# An antibody against a mixed charged and nonpolar surface

A site that mixes exposed nonpolar side chains with charges of both signs poses a chemical problem: a binder must cover the greasy patches without leaving buried charges unpaired. Here an antibody Fv faced such a site, made largely of loops, on a C-type lysozyme inhibitor domain-containing protein from Dyadobacter. All structures and binding effects were computed, and none were measured.

Target sequence, possibly a single domain: MTARLLAFELTFCIAASLHGCSKNEPAVMCTEEFRSVTLLVPGDSLTTAYTVRLSNSDTIRYSQRWGLGGNHYIVLDDSYQPKLSGGVDNFRFIGTRAGQVVVSEDYVIKADQCHIEKISGKTEL

Starting design: VH: QITLKESGPTLVKPTQTLTLTCTFSGFSFSSSVAGFSWIRQPPGKALEWLASIYRNDYKKYNPSLKSRLTVTKDTSKNQVVLTMTNMDPVDTATYYCARAIRNFFDYWGQGTLVTVSS VL: DIQMTQSPSSLSTSVGDRVTITCRASQDIDIYVAWYQQKPGKAPKLLIYDADDLQSGVASRFSGSGSGTDFTFTISSLQPEDVATYFCQQTDEYPFTFGQGTKLEIK

The predicted pose of the binder on its target:
């Protein structure tokens, strides 16, 4: 093995030595990006919106008052990465107008140790 | 790595218009939840949010100051610009540019002190 | 506008002690609170967003909790470098407002 593998690669033991490296696990250096998966929903604003993680029914909400301008909605962002780290799952975005479901869109989203990534799902309707 | 730096005049006379520029690097508008905000802090006092601007030119202003504020961006120059009209001595503060994620601020410039006096 | 009321206004304690700072919102803001650290002459630094989500690169001794109107920020074991002013910000509804801060010192 090269020192590259043990350093994860070049920063492996340097970062780990600051925090008591557990065995030879690599230290992960994350970018400062804050990733998000969003959906543009044309027309009048949704009155409610939320995302459900289908495997366990975990429900993720973002402030309804916020909006993104131009009817963009957050499906999931990096605030969820710790709960999904190292995995992939199915999510469903649900949006309503006046008490009626008008959006139901499915997403496959994975996370590495740093960020989420959309594997499939629409960016706009 | 993300950096932000505020530039502009440090001394302004009452009634003049303040123009501040935030130059950023190490960042692109990769998400519609990411934007830039202007926040100020009078000496020894609490922070006050002024304005935000996002990728799709979506803007929000502090309602108490909305008639005096304009925020614009020029992504080709990596700049966000704040204009504040009719400056008054009570507007003396350190002015910060910050990257906004939704409505929280995860990276801040060093700030620039703007003094308003005759 | 949503008012953010912090308590205490100042705190002096020893290295290794557990520090607790609270913030109360004047209306229900769900989980939409952030916590910042500001050292003298420096810009604020984000520590926590969405009440309990730790910002990348922030030490694990910092944590937050709460929902609705009552929020708590905790340092599990105070370190010398944690001397600063700490403040909350509601991130739910514009204008986005800040608490007046808690000055933390080591005695």
């Amino acid at each position: 093995m090269t020192a590259r593998l043990l350093a994860f690669e070049l920063t492996f033991c340097i970062a780990a030595s600051l925090h008591g490296c557990s065995k030879n696990e690599p230290a992960v250096m994350c970018t400062e990006e804050f990733r998000s998966v969003t959906l543009l929903v044309p027309g009048d604003s949704l009155t409610t919106a939320y995302t459900v993680r289908l495997s366990n029914s975990d429900t993720i909400r973002y402030s309804q008052r916020w909006g993104l301008g131009g009817n963009h909605y957050i499906v999931l962002d990096d605030s969820y990465q710790p709960k999904l780290s190292g995995g992939v799952d199915n999510f469903r975005f649900i949006g309503t107008r006046a008490g009626q479901v008008v959006v139901s869109e499915d997403y496959v989203i994975k996370a590495d140790q740093c960020h989420i990534e959309k594997i499939s799902g629409k960016t706009e309707l | 790595q993300i950096t932000l730096k505020e530039s502009g005049p440090t001394l302004v006379k009452p009634t003049q218009t303040l123009t501040l520029t935030c130059t950023f690097s190490g960042f692109s508008f990769s998400s519609s939840v990411a934007g830039f905000s202007w926040i100020r802090q009078p000496p020894g006092k609490a922070l006050e949010w002024l304005a935000s601007i996002y990728r799709n030119d979506y803007k929000k202003y502090n309602p108490s100051l909305k008639s005096r504020l304009t925020v614009t961006k020029d992504t080709s120059k990596n700049q966000v610009v704040l204009t504040m009209t009719n400056m008054d001595p009570v507007d003396t503060a350190t002015y910060y540019c910050a990257r906004a994620i939704r409505n929280f601020f995860d990276y801040w410039g060093q700030g620039t002190l703007v003094t308003v006096s005759s | 506008d949503i008012q953010m009321t912090q308590s205490p206004s100042s705190l002096s304690t020893s290295v290794g002690d557990r520090v607790t700072i609270t913030c109360r919102a004047s209306q229900d803001i769900d989980i939409y609170v952030a916590w910042y650290q500001q050292k003298p002459g420096k810009a604020p630094k984000l520590l926590i967003y969405d009440a309990d989500d730790l910002q990348s690169g922030v030490a694990s001794r910092f944590s937050g909790s709460g929902s609705g109107t009552d929020f708590t920020f905790t340092i599990s074991s105070l370190q010398p470098e944690d001397v600063a002013t700490y403040f909350c910000q509601q991130t739910d509804e514009y204008p986005f407002t800040f608490g007046q801060g808690t000055k933390l010192e080591i005695k």

The prefixes H: and L: mark the antibody's heavy and light chains, and unprefixed residues belong to the target. Numbering is sequential along each chain. Each mutant was made from and compared with the working design, the best one so far.

## The aromatic residues facing the target's long loop

L:Y32F removed the hydroxyl from a tyrosine that hydrogen-bonded to the R61 backbone and lay against Y62 and S63. Computed binding went up sharply, and this mutant became the working design. The phenylalanine covered all three residues, while L:D30 gained a salt bridge to R61, H:Y54 a hydrogen bond to W66, and H:V33 contact with F34. A plain ring may have seated better against this loop.

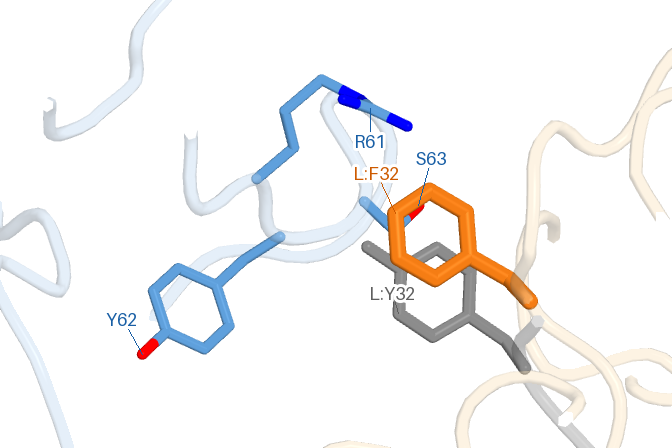
L:Y32F beside R61, Y62 and S63, with the old side chain gray, the new one orange and target residues blue. Dashes in these pictures mark polar contacts in a single prediction; only those that persist from model to model count as bonds in the text.

H:Y54G deleted a side chain that rested on W66 and hydrogen-bonded to it. The substitution was predicted to be damaging. Glycine only grazed L68, and H:V33 left F34. Lost bulk or a more flexible backbone could have been responsible.

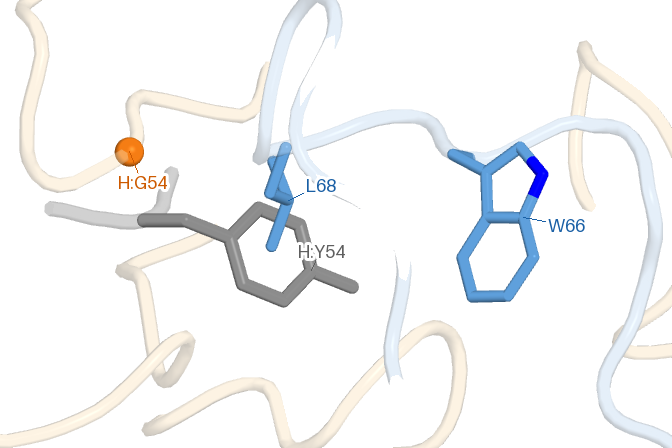
H:Y54G with target W66 and L68.

## The heavy-chain CDR3 and its surroundings

One mutant combined H:S30G, H:Y54A, H:R102S and L:D28S. H:R102 had lain against Y62, W66 and I74 and formed a salt bridge with D77. H:Y54 had engaged W66, while H:S30 and L:D28 had only brushed E33 and R65, respectively. Computed binding fell steeply. No reliable pose emerged, so contacts could not explain the loss.

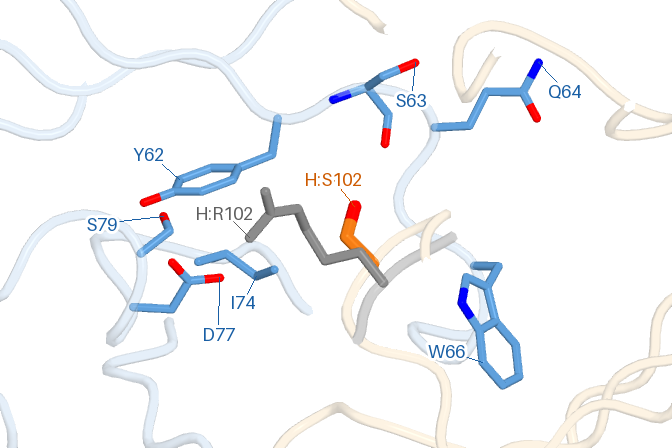
H:R102S among target Y62, W66, I74 and D77.

H:R102F, L:D30G, L:D50Y and L:D53G together removed the salt-bridge partners of D77, R61 and K83, along with L:D50, which had no stable contact. They were expected to reduce affinity greatly. The complex could not be modelled with confidence, and no single substitution could be blamed.

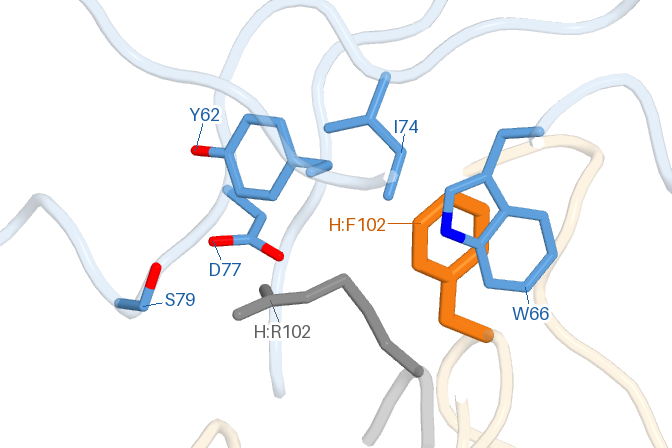
H:R102F with target Y62, W66, I74 and D77.

H:R102S alone shortened the side chain that reached past Y62, W66 and I74 to D77. It was predicted to be severely damaging. Serine made only glancing contact with S63, Q64 and I74, the antibody shifted, and H:S31 lost its hydrogen bonds to S36 and the F34 backbone. The arginine apparently helped position the whole interface.

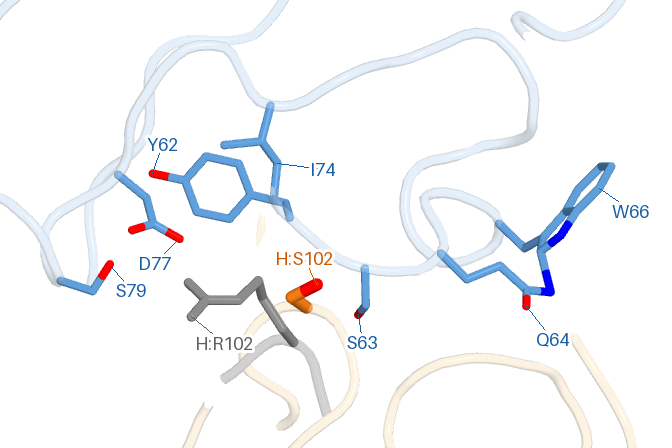
H:R102S near target S63, Q64, I74 and D77.

H:Y54W enlarged the ring on W66, while L:D92E lengthened an acid that bonded to S63 and paired with R65. The pair was predicted to be tolerated, with no clear gain, and was not kept. Tryptophan lay on G67, and glutamate retained the S63 hydrogen bonds without the salt bridge. Set beside H:Y54G, this suggested that bulk at H:54 mattered more than the bond to W66.

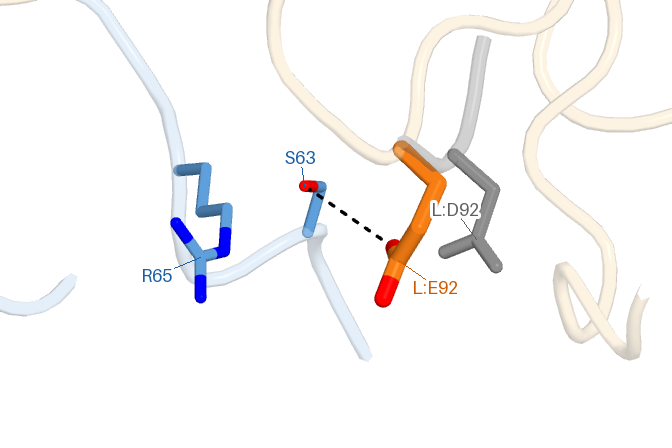
L:D92E with target S63 and R65.

H:S30A, H:V33A, H:R102Y and H:Y107F came together. Besides the arginine paired with D77, they replaced a serine near E33, a valine against F34, S36, W66 and I74, and a tyrosine bonded to E32. Computed binding went far down. H:Y102 touched F34, W66, L68 and I74 and bonded to S36, but missed D77, while H:F107 scarcely reached E32. The lost ion pair was one plausible cause among several.

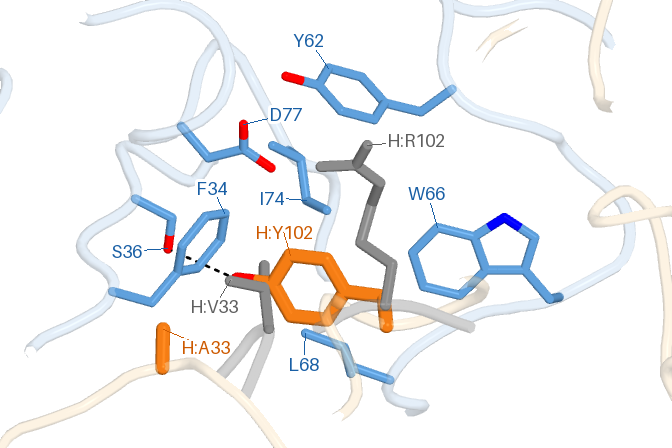
H:R102Y and H:V33A amid target F34, S36, W66, I74 and D77.

H:R102I put a branched hydrocarbon in place of D77's partner. A large reduction in affinity was expected. Isoleucine met W66, L68 and I74, but neither Y62 nor D77, and H:Y54 came away from W66. Nonpolar contact alone seemed unable to replace arginine's reach and charge.

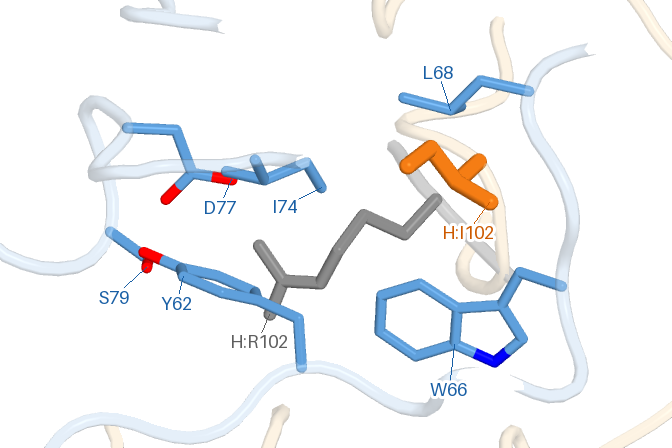
H:R102I beside target W66, L68, I74 and D77.

## The light-chain loops and their neighbours

L:Q27E changed a residue that skimmed R65, and L:F32Q replaced the ring on R61, Y62 and S63. Together they were predicted to be damaging. L:E27 found no lasting partner, L:Q32 hardly touched the loop, and the salt bridge from L:D30 to R61 disappeared. The flexible, polar glutamine probably covered this surface less well than a ring.

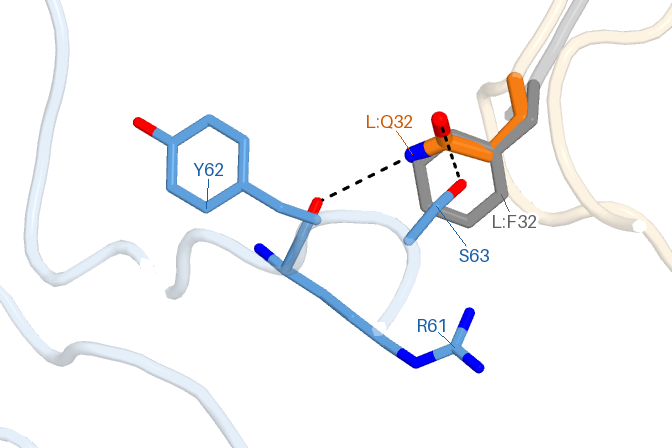
L:F32Q with target R61, Y62 and S63.

L:D53N neutralized the partner of K83, while L:Y94P replaced a tyrosine at the fringe of W66. Computed binding went up, and both substitutions entered the working design. Proline settled against R65, and asparagine lightly touched S79. H:F104 and L:Y49 closed onto F34, although H:V33 left it and H:Y54 left W66. Proline may have favorably stiffened its loop, but neither substitution was tested alone.

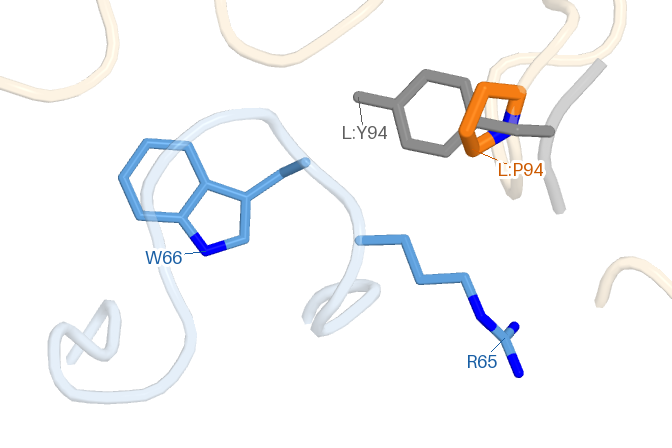
L:Y94P beside target R65 and W66.

H:Y58V, H:N103I, L:F32S and L:D92R altered contacts along the target's long loop. H:Y58 had covered G67 through G69, H:N103 had engaged W66 and the R65 backbone, L:F32 had rested on Y62 and S63, and L:D92 had bonded to S63. The combination was expected to reduce affinity drastically. In a shifted pose, valine kept only L68, isoleucine and serine made little or no contact, and L:R92 sat close to R65. Lost packing and charge repulsion may both have contributed.

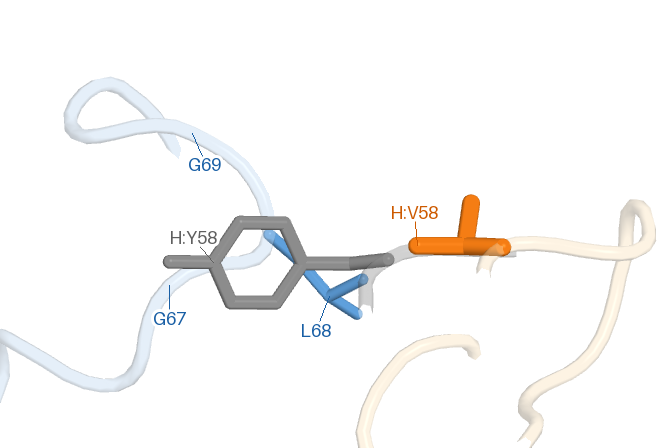
H:Y58V with target G67, L68 and G69.

## The heavy chain over the target's strands

H:R102Y, this time alone, replaced the arginine spanning Y62, W66, I74 and D77. Computed binding dropped heavily. Tyrosine touched I74 and hydrogen-bonded to D77, but lost Y62 and W66, while H:V33 withdrew from S36 and I74. A neutral hydrogen bond appeared to be a poor substitute for a well-packed salt bridge.

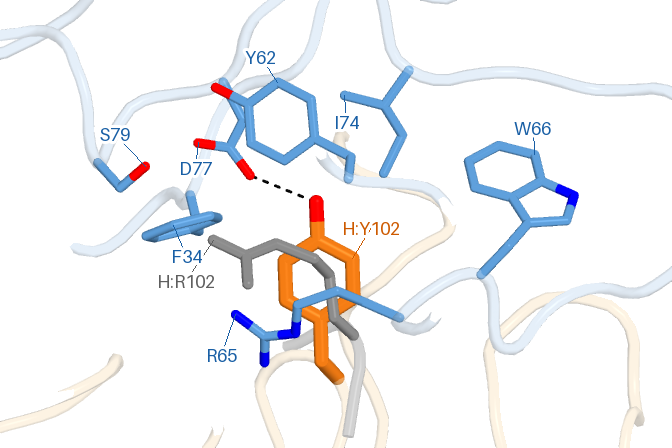
H:R102Y among target Y62, W66, I74 and D77.

H:V33E introduced a charge where valine met S36, W66 and I74, and L:F32L removed the ring from Y62 and S63. This mutant was predicted to be damaging. Glutamate lay against S36, L68 and I74, and leucine merely grazed S63. Either an acid in largely nonpolar surroundings or the missing ring could have explained the decline.

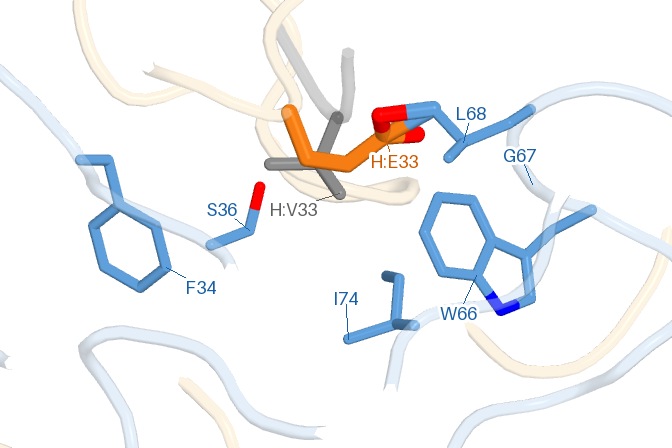
H:V33E near target S36, W66, L68 and I74.

H:S32M extended a serine that only skirted S36, T38, W66 and L68, while H:I101L reshaped a contact with F34. Computed binding was essentially unchanged, so the working design stood. Methionine reached T38 and H72, and leucine kept F34. H:F104 and L:Y49 lost F34, however, perhaps offsetting the added packing.

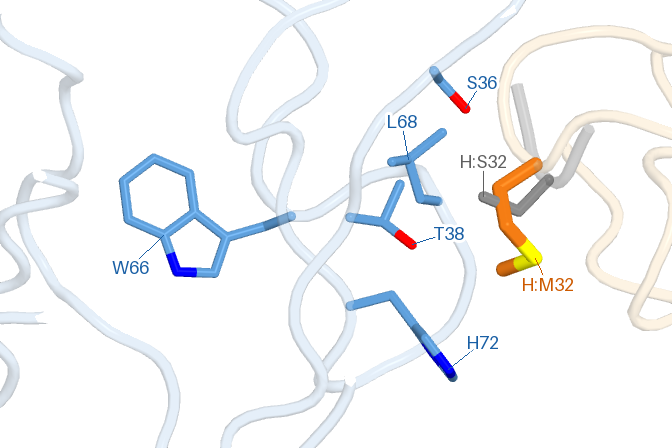
H:S32M with target S36, T38, L68 and H72.

H:S32L changed the same loosely placed serine, alongside H:F36V, L:D92T and L:F96L. H:F36 had no regular target contact, L:D92 hydrogen-bonded to S63, and L:F96 just reached R65. The set was predicted to be advantageous and was carried forward. H:L32 fitted against T38 and L68, L:T92 preserved the S63 bonds, and neither H:V36 nor L:L96 steadily met the target. The new nonpolar contact was a plausible source of the gain, though it was not isolated.

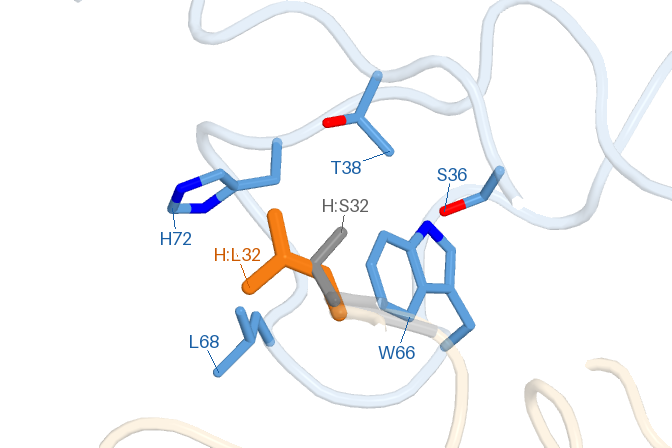
H:S32L beside target S36, T38, W66 and L68.

## The interface as a whole

That last mutant was the best overall, with computed binding far above that of the starting design. It carried H:S32L, H:F36V, L:Y32F, L:D53N, L:D92T, L:Y94P and L:F96L.

Final design: VH: QITLKESGPTLVKPTQTLTLTCTFSGFSFSSLVAGVSWIRQPPGKALEWLASIYRNDYKKYNPSLKSRLTVTKDTSKNQVVLTMTNMDPVDTATYYCARAIRNFFDYWGQGTLVTVSS VL: DIQMTQSPSSLSTSVGDRVTITCRASQDIDIFVAWYQQKPGKAPKLLIYDADNLQSGVASRFSGSGSGTDFTFTISSLQPEDVATYFCQQTTEPPLTFGQGTKLEIK

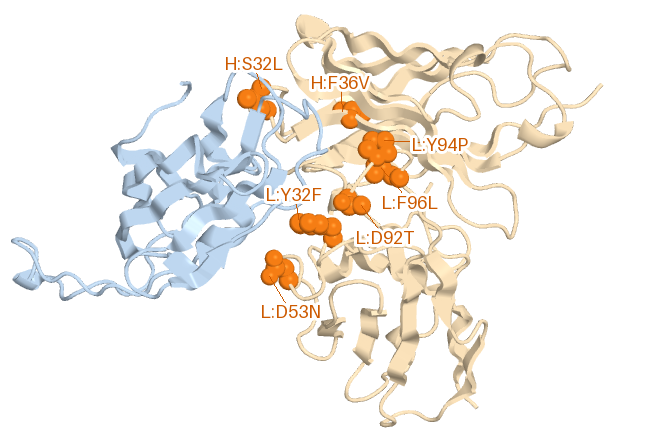
The final complex, with the target pale blue, the binder pale orange and side chains that differ from the start as orange spheres.

Above all, the predictions favored arginine at H:102, where a long side chain could lie along Y62, W66 and I74 and deliver a positive charge to D77. They also favored phenylalanine at L:32 against R61, Y62 and S63, and an aromatic side chain over glycine at H:54. Around these, the best model retained hydrogen bonds from H:S31, nonpolar contact between H:I101 and F34, and acids at L:30 and L:93 opposite R61 and R65.

Evidence from combined substitutions was less certain. It favored leucine at H:32, valine at H:33, tyrosine at H:58, proline at L:94 together with asparagine at L:53, and a hydrogen-bonding partner for S63 at L:92. The predictions argued most strongly against replacing H:R102, whether with a small polar, aliphatic or aromatic residue. More tentatively, they argued against stripping the rings that covered the long loop, placing an acid at H:33, or bringing a positive charge next to R65.